Engineer: How does a nanobody grip a surface where aromatic rings and prolines lie among charges of both signs? The target is a bacterial RelE/ParE family toxin from a type II toxin-antitoxin system.

Target: MKFGKSDAKRGWDELCRTATANARRAFEVLRAQPCPFPETTRQHRLKGSLRSTTFDGQSYPLWQYEVTSGGRIWYCVDEAKRIVWLLHAGPKHPKATE

Starting nanobody: QVQLQESGGGLVQAGDSLRLSCAASGRTFSIQAMGWFRQAPGKEREFVAGIEFIFGKTHYADFVKGRFTISRDNVKNTVYLQMNSLKPEDTAVYYCAARGYDSLGRLISPDLYWGQGTQVTVSS

Computed backbone of the complex, before any changes:
């Protein structure tokens, strides 16, 4: 897991402080199974305007994992390099309306 | 479009084994995961087994209890379902499903591509 945005790193660090066990579980889940099949309510692709993101000049499906009832992470996966890029961490993404 | 072709279904007796195959073809940029669902008469379609292609992780429904094994052939975009110790309650139409999207992250079709199904019938 690597950070694609500074806001994501700050949000992840906050989740690690406030919900340490859930953050550890989220890290292990993303290491082992970032793109589950089938998708679940806790771990699935986003839809609509959030269904994809451009990162480092390439377009990726955008994924969500529910760390806590109020805390989410959004990520994309570089399949060739097997890298999970964290793009948001914290409550529902505050910049979704920008 | 992705096309999924199932094979290997048939009529067998309880305790027998069957091996289902599903070959994916067509102009998909990437197939990320494939799996099997089944639907018995009068029931809703249910997940059986799946494999995602990034890390090779497999997942099985609880009712499988080690009787079924999913595997893949990366070169051919083909998955297999080895079904051992079959029971009459395994009787169903078995559907292959795949998740694939283009380089822009758009779905190539609905959330999953589906095959036509292959009948598995297990007599007592």
């Amino acid at each position: 897991m690597k950070f694609g945005k500074s806001d994501a790193k700050r949000g992840w660090d906050e989740l690690c402080r406030t919900a340490t066990a859930n953050a550890r579980r989220a890290f292990e889940v993303l290491r082992a199974q970032p793109c589950p099949f089938p998708e679940t309510t806790r771990q699935h692709r986003l839809k609509g305007s959030l269904r994809s993101t451009t990162f480092d000049g390439q377009s990726y499906p955008l994924w969500q994992y529910e760390v806590t009832s109020g805390g989410r992470i959004w990520y994309c996966v570089d399949e060739a390099k097997r890298i999970v890029w964290l793009l948001h961490a914290g409550p529902k993404h505050p910049k979704a309306t920008e | 479009q992705v096309q999924l072709q199932e094979s290997g279904g048939g009529l067998v007796q309880a305790g027998d084994s069957l091996r289902l195959s599903c070959a994916a073809s067509g102009r998909t940029f990437s197939i990320q995961a494939m799996g099997w669902f089944r639907q018995a008469p009068g029931k809703e379609r249910e997940f059986v087994a799946g494999i995602e292609f990034i890390f090779g992780k497999t997942h099985y429904a609880d009712f499988v209890k080690g009787r079924f094994t999913i595997s893949r052939d990366n070169v051919k975009n083909t998955v297999y379902l080895q079904m051992n110790s079959l029971k009459p309650e395994d009787t169903a139409v078995y559907y292959c499903a795949a998740r694939g999207y283009d380089s822009l992250g758009r779905l190539i079709s609905p959330d999953l591509y589906w095959g036509q199904g292959t009948q598995v019938t297990v007599s007592s």

Analyst: It has to cover nonpolar surface while giving buried polar groups partners. Every structure and outcome here is computed, not measured. Numbering is sequential along each chain, without an antibody scheme, and each candidate is compared with the baseline, the best design so far.

Engineer: Take Arg99Asn, Ser103Gln, Leu107Tyr and Asp111Ser in CDR3. Arg99 and Asp111 form salt bridges with target Glu39 and Lys47, Leu107 touches target Arg45, and Ser103 has no stable partner. Where does this candidate stand in predicted binding?

Analyst: Far behind the baseline, with no reliable placement. Removing both salt bridges is a plausible cause.

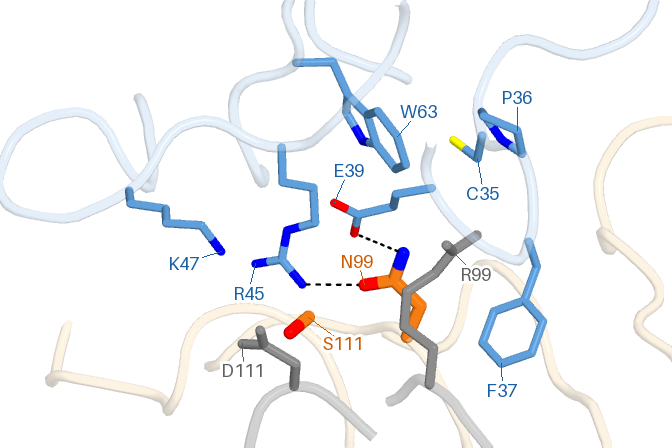
Arg99Asn and Asp111Ser near target Glu39 and Lys47, with old side chains gray, new ones orange and target residues blue. These views use one predicted model apiece and draw its polar contacts as dashes; only those that persist from model to model count as bonds in the text.

Engineer: CDR1 Gln32 hydrogen-bonds to target Glu79, and CDR3 Ala97 grazes target Phe37. How is binding affected by Gln32Phe with Ala97Phe?

Analyst: Very negatively, the prediction says. The pose becomes uncertain. Phenylalanine cannot supply that hydrogen bond, and the added rings may crowd the interface.

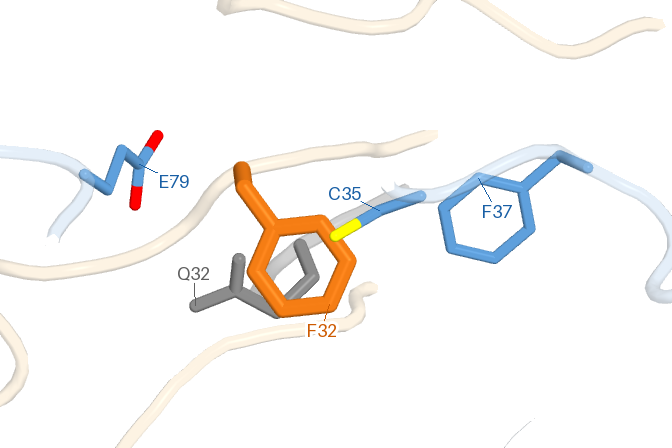
Gln32Phe near target Cys35, Phe37 and Glu79.

Engineer: CDR1 Ala33 rests against target Phe37, and CDR3 Tyr101 against target Pro61. What would you anticipate from Ala33Ser with Tyr101Phe?

Analyst: A large predicted decline. One hydroxyl is added and another removed, but there is no dependable pose to show which matters.

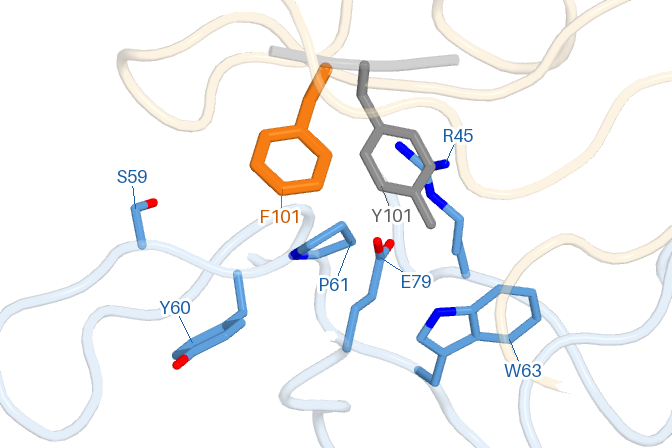
Tyr101Phe near target Pro61, Trp63 and Glu79.

Engineer: Consider Ala33Gly, Phe55Asp, Leu104Thr and Leu107Phe. On the target, Ala33 meets Phe37, CDR2 Phe55 covers Pro34 and Arg82, Leu104's backbone bonds to Ser59, and Leu107 touches Arg45. Is this a poorer binder?

Analyst: Yes, it is predicted to be far poorer, with no settled arrangement. Lost nonpolar contact at binder positions 33 and 55 may contribute.

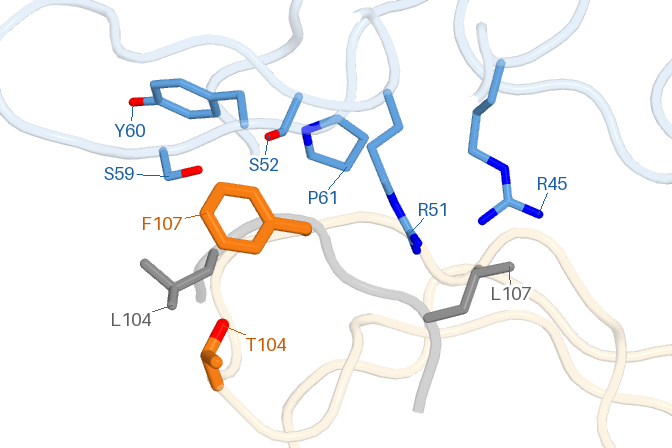
Leu107Phe and Leu104Thr, overlaid on the earlier pose, near target Arg45 and Ser59.

Engineer: Phe55 covers target Pro34 and Arg82, while CDR3 Ile108 has no regular partner. Where does Phe55Tyr with Ile108Leu stand?

Analyst: Ahead in predicted binding, so both carry forward. Tyr55 keeps those contacts, Leu108's backbone bonds to target Arg51, and Leu107 reaches target Pro61. CDR3 may sit better, though neither change is isolated.

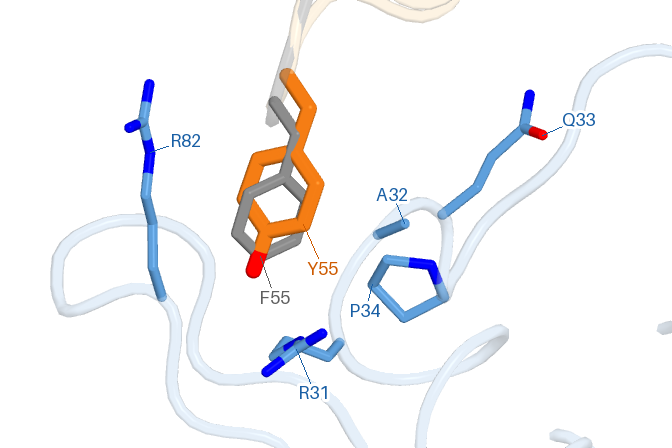
Phe55Tyr near target Pro34 and Arg82.

Engineer: How is binding affected by Ser30Thr, Tyr55His, Leu107Met and Leu112Lys? CDR1 Ser30 has no lasting contact. On the target, Tyr55 covers Pro34 and Arg82, Leu107 meets Arg51, Ser52 and Pro61, and CDR3 Leu112 touches Phe37.

Analyst: Very negatively, as modelled. No clear pose emerges. A charge beside the target's Phe37 ring could be costly.

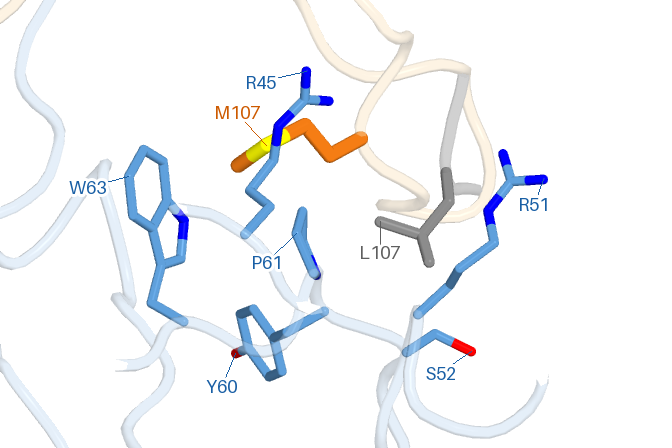
Leu107Met, overlaid on the earlier pose, near target Arg51, Ser52 and Pro61.

Engineer: What would you anticipate from Tyr55Ile, Arg99Tyr, Leu107Asp and Leu108Ile? Tyr55 and Leu107 sit as before, and Leu108's backbone bonds to target Arg51. Arg99 pairs with target Glu39 and hydrogen-bonds to the target backbone at Cys35 and Pro36.

Analyst: A predicted decline. Asp107 pairs with target Arg51 and Ile108 gains packing, but Ile55 only skims the surface. Tyr99 hydrogen-bonds to Glu39 without arginine's charge or backbone bonds. Those losses probably outweigh the gains.

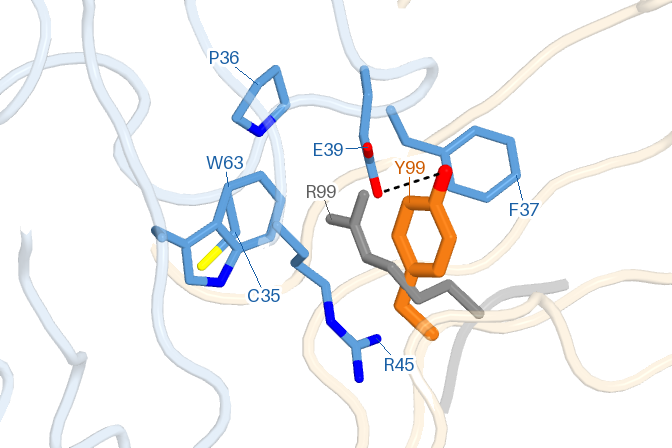
Arg99Tyr near target Cys35, Pro36, Phe37 and Glu39.

Engineer: Gln32 touches target Cys35 and hydrogen-bonds to target Glu79. Is Gln32Asn a poorer binder than the baseline?

Analyst: No, it is predicted to be better, and is kept. Asn32 retains the Glu79 bond, while Leu104's backbone regains target Ser59 and Leu107 leaves target Pro61. The shorter amide may fit more easily.

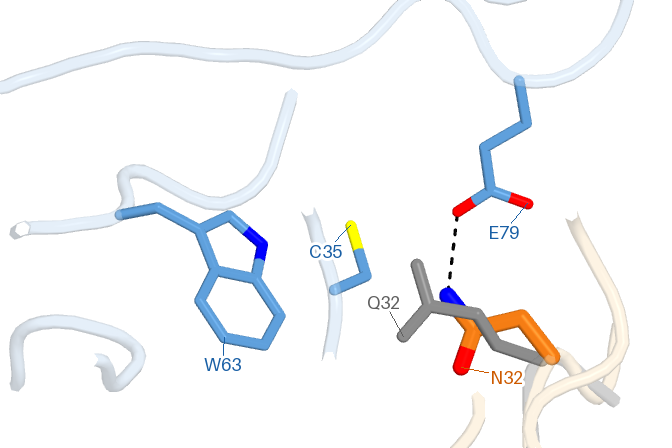
Gln32Asn near target Cys35, Trp63 and Glu79.

Engineer: Arg99 holds the target's Glu39 and nearby backbone, and Leu108 now just brushes target Arg51. Where does Arg99Lys with Leu108Met stand?

Analyst: Far behind in the prediction, without a trustworthy pose. Lysine keeps the charge but lacks arginine's flat array of hydrogen-bond donors, which may matter, although methionine could share the blame.

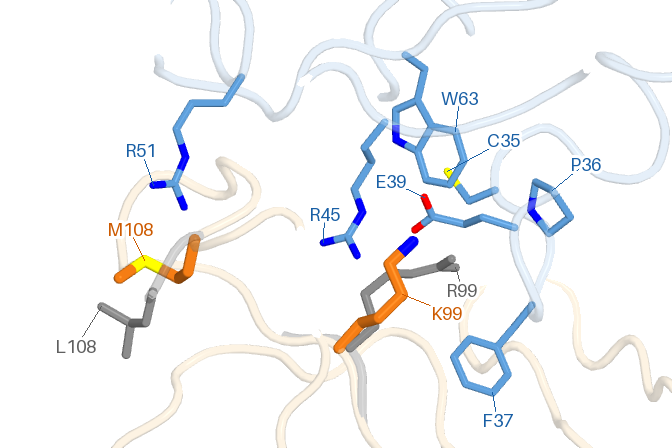
Arg99Lys and Leu108Met, overlaid on the earlier pose, near target Glu39 and Arg51.

Engineer: How is binding affected by Asn32Ala, Gly50Thr and Asp111Gln? On the target, Asn32 bonds to Glu79, CDR2 Gly50 grazes Phe37, and Asp111 pairs with Lys47 while its backbone bonds to Arg45.

Analyst: Very negatively, by prediction. The placement is unresolved. Losing a hydrogen bond and a salt bridge could explain that, as could crowding at position 50.

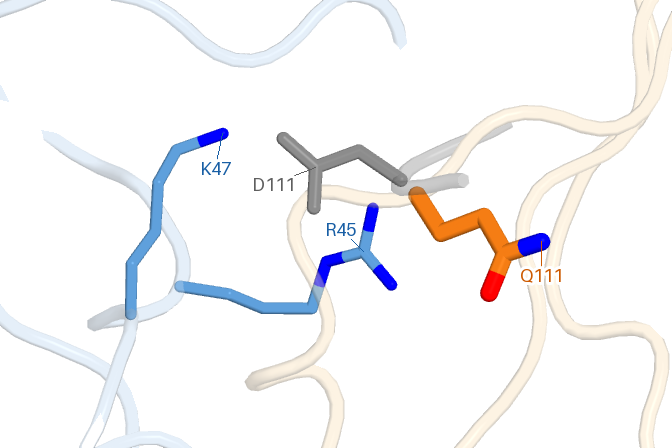
Asp111Gln, overlaid on the earlier pose, near target Arg45 and Lys47.

Engineer: Leu107 lies against target Arg45 and Arg51, while its CDR3 neighbors Ser109 and Pro110 lack consistent contacts. What would you anticipate from Leu107Lys, Ser109Val and Pro110Leu?

Analyst: A predicted improvement, giving a new baseline. Lys107 meets target Ser52, and Val109 meets target Arg51. Leu110 nestles against target Arg45, Pro61 and Trp63, with a backbone bond to Arg45. Replacing proline frees a backbone NH and may let the loop reseat.

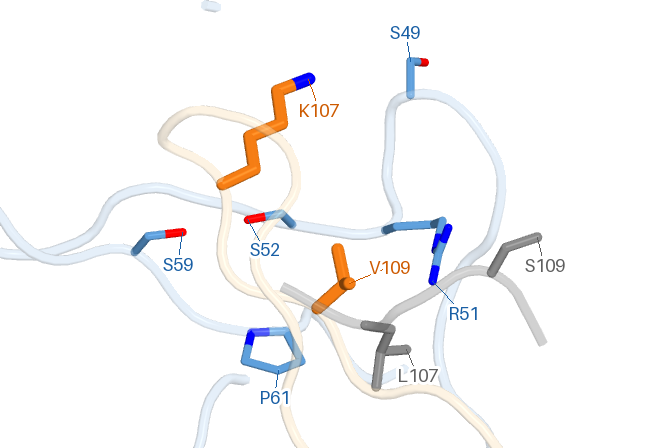
Leu107Lys and Ser109Val near target Arg51 and Ser52, with the old binder overlaid on the new pose.

Engineer: CDR2 Glu52 skims target Gln33, Cys35 and Phe37. Tyr101 touches target Pro61 and now hydrogen-bonds to target Glu79. Is Glu52Thr with Tyr101His a poorer binder?

Analyst: Yes, poorer as modelled. Thr52 bonds to target Gln33, but His101 keeps only Pro61. The shorter ring probably cannot reach Glu79.

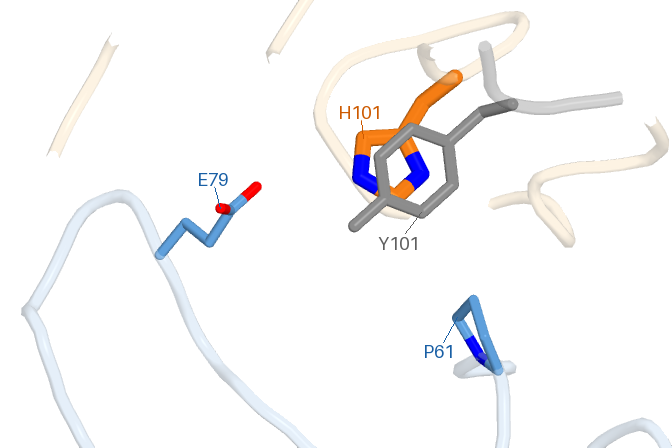
Tyr101His near target Pro61 and Glu79.

Engineer: Glu52 has those same light contacts, and Leu104 grazes target Arg51. Where does Glu52Thr with Leu104Asp stand?

Analyst: Behind the baseline in predicted binding. Thr52 again bonds to target Gln33, but Asp104 finds no stable partner. Arg99 loses its salt bridge and Tyr101 its hydrogen bond, suggesting an unfavorable shift.

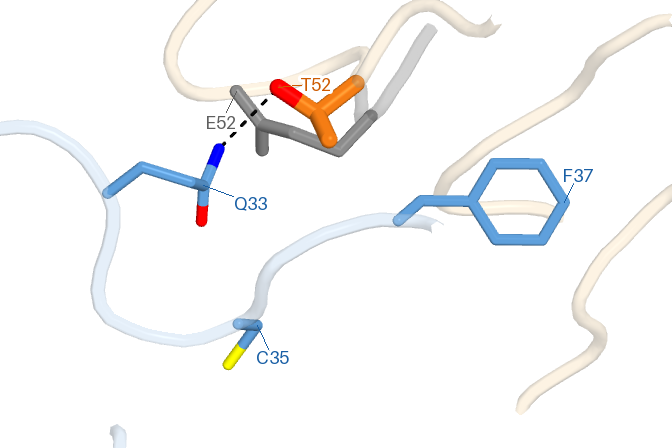
Glu52Thr near target Gln33, Cys35 and Phe37.

Engineer: How is binding affected by Ile54Trp, Leu108Tyr and Leu110Trp? On the target, CDR2 Ile54 contacts Cys35, Glu79 and Arg82, Leu108's backbone bonds to Ser52 and Ser59, and Leu110 meets Arg45, Pro61 and Trp63.

Analyst: Very negatively, in the prediction. The rings find contacts, but positions 54 and 108 lose their backbone bonds, and Arg99 loses its salt bridge. The bulk may wedge the surfaces apart.

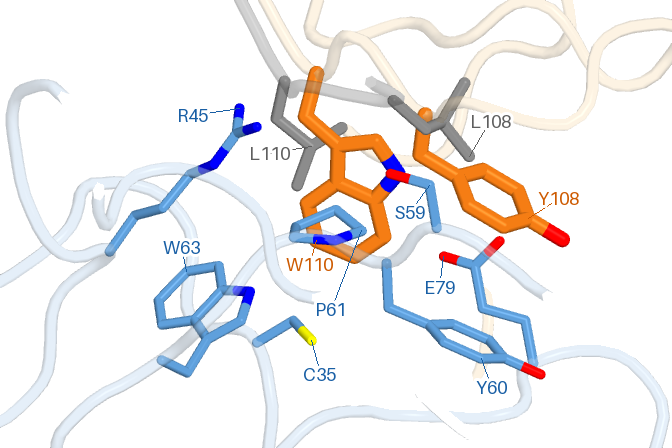
Leu110Trp and Leu108Tyr near target Ser59, Pro61 and Trp63.

Engineer: What would you anticipate from Glu52Thr, Lys57Asn, Asp102Val and Leu104Asp? Glu52 and Leu104 make only their glancing contacts, CDR2 Lys57 touches target Gln33, and CDR3 Asp102 has no regular partner.

Analyst: A predicted improvement, and all four are kept. Asn57 bonds to the backbone of target Ala32, and Asp104 takes over target Arg51 from Asp111. Thr52 makes only light contact, and Val102 none that lasts. Since Glu52Thr with Leu104Asp falls behind, Lys57Asn, Asp102Val or both appear to make the difference.

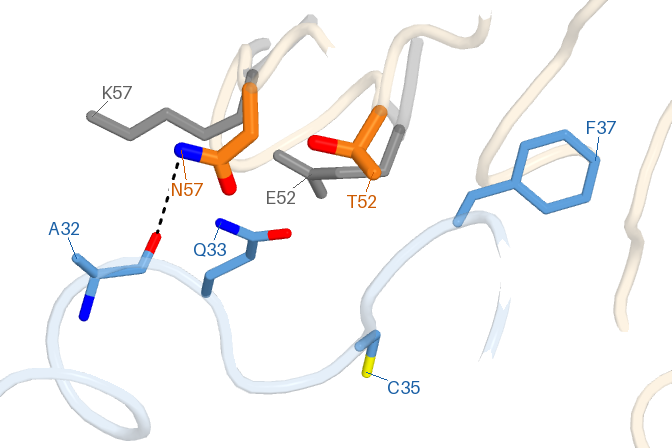
Lys57Asn and Glu52Thr near target Ala32, Gln33 and Phe37.

Engineer: Ile54 contacts target Glu79 and Arg82, and Lys107 touches target Ser52. Is Ile54Val with Lys107Thr a poorer binder?

Analyst: No, it is predicted to be about equivalent, and the baseline stays. Val54 preserves isoleucine's contacts. Thr107 sits loosely, Asp104 loses its salt bridge and Leu108 its bond to Ser52, so these may be dispensable here.

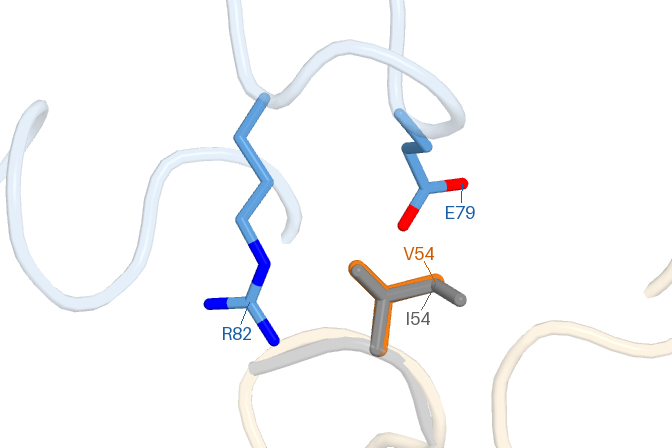
Ile54Val near target Glu79 and Arg82.

Engineer: Ala33 rests against target Phe37. Where does Ala33Tyr alone stand?

Analyst: Far behind in predicted binding, with no credible placement. The space beside that ring is probably too small for tyrosine.

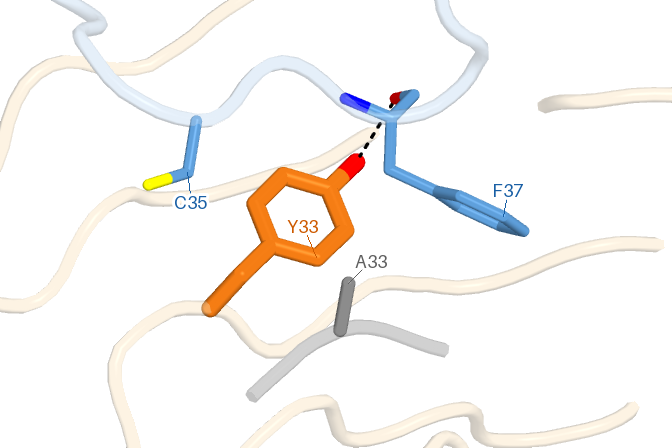
Ala33Tyr near target Cys35 and Phe37.

Engineer: How is binding affected by Ala33Gly, Lys107Arg, Leu108Tyr and Leu110Phe? On the target, Ala33 meets Phe37, Lys107 meets Ser52, Leu108 contacts Ser52, Ser59 and Pro61, and Leu110 contacts Arg45, Pro61 and Trp63.

Analyst: Very negatively, as computed. Gly33 hardly reaches Phe37, Arg107 and Tyr108 disengage, and Phe110 loses Trp63 and its backbone bond. The larger side chains may unseat CDR3.

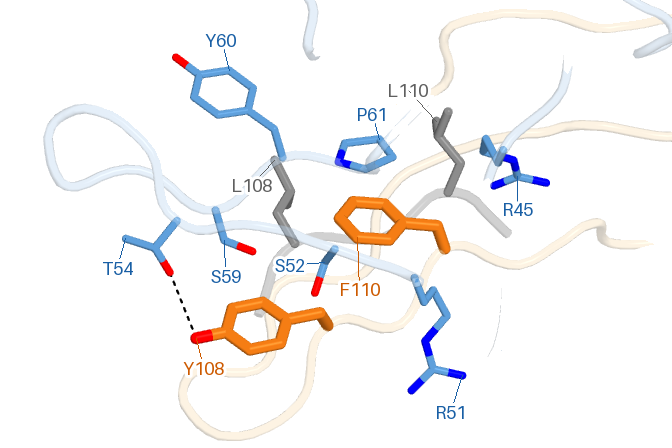
Leu110Phe and Leu108Tyr near target Arg45, Ser59 and Pro61.

Engineer: Which design is best overall?

Analyst: The one carrying Gln32Asn, Glu52Thr, Phe55Tyr, Lys57Asn, Asp102Val, Leu104Asp, Leu107Lys, Ile108Leu, Ser109Val and Pro110Leu. Its predicted binding is far better than the start's, and its interface is confidently modelled.

Final nanobody: QVQLQESGGGLVQAGDSLRLSCAASGRTFSINAMGWFRQAPGKEREFVAGITFIYGNTHYADFVKGRFTISRDNVKNTVYLQMNSLKPEDTAVYYCAARGYVSDGRKLVLDLYWGQGTQVTVSS

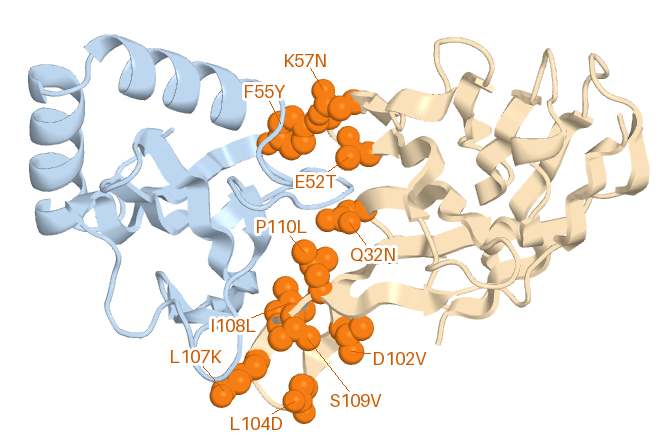
The final complex, with the target pale blue, the binder pale orange and side chains that differ from the start as orange spheres.

Engineer: What does this target want from a binder?

Analyst: The predictions favor a snug nonpolar surround for target Phe37, made from the binder's Ala33, Leu112 and framework Phe37 and Phe47. Beside it, they favor Arg99, which combines a salt bridge to target Glu39 with bonds to the target backbone. Asn32 and Tyr101 offer donors to target Glu79, while isoleucine or valine at 54 and Tyr55 lie against target Arg82. Leu108 and Leu110 cover the region around target Pro61 while their backbones hydrogen-bond to the target.

They disfavor bulk at binder position 33, and candidates that replace Arg99, strip the hydroxyl from 101, or put aromatic rings at 54, 108 and 110. Only Gln32Asn and Ala33Tyr appear alone, so the other preferences are inferred from contacts and grouped changes.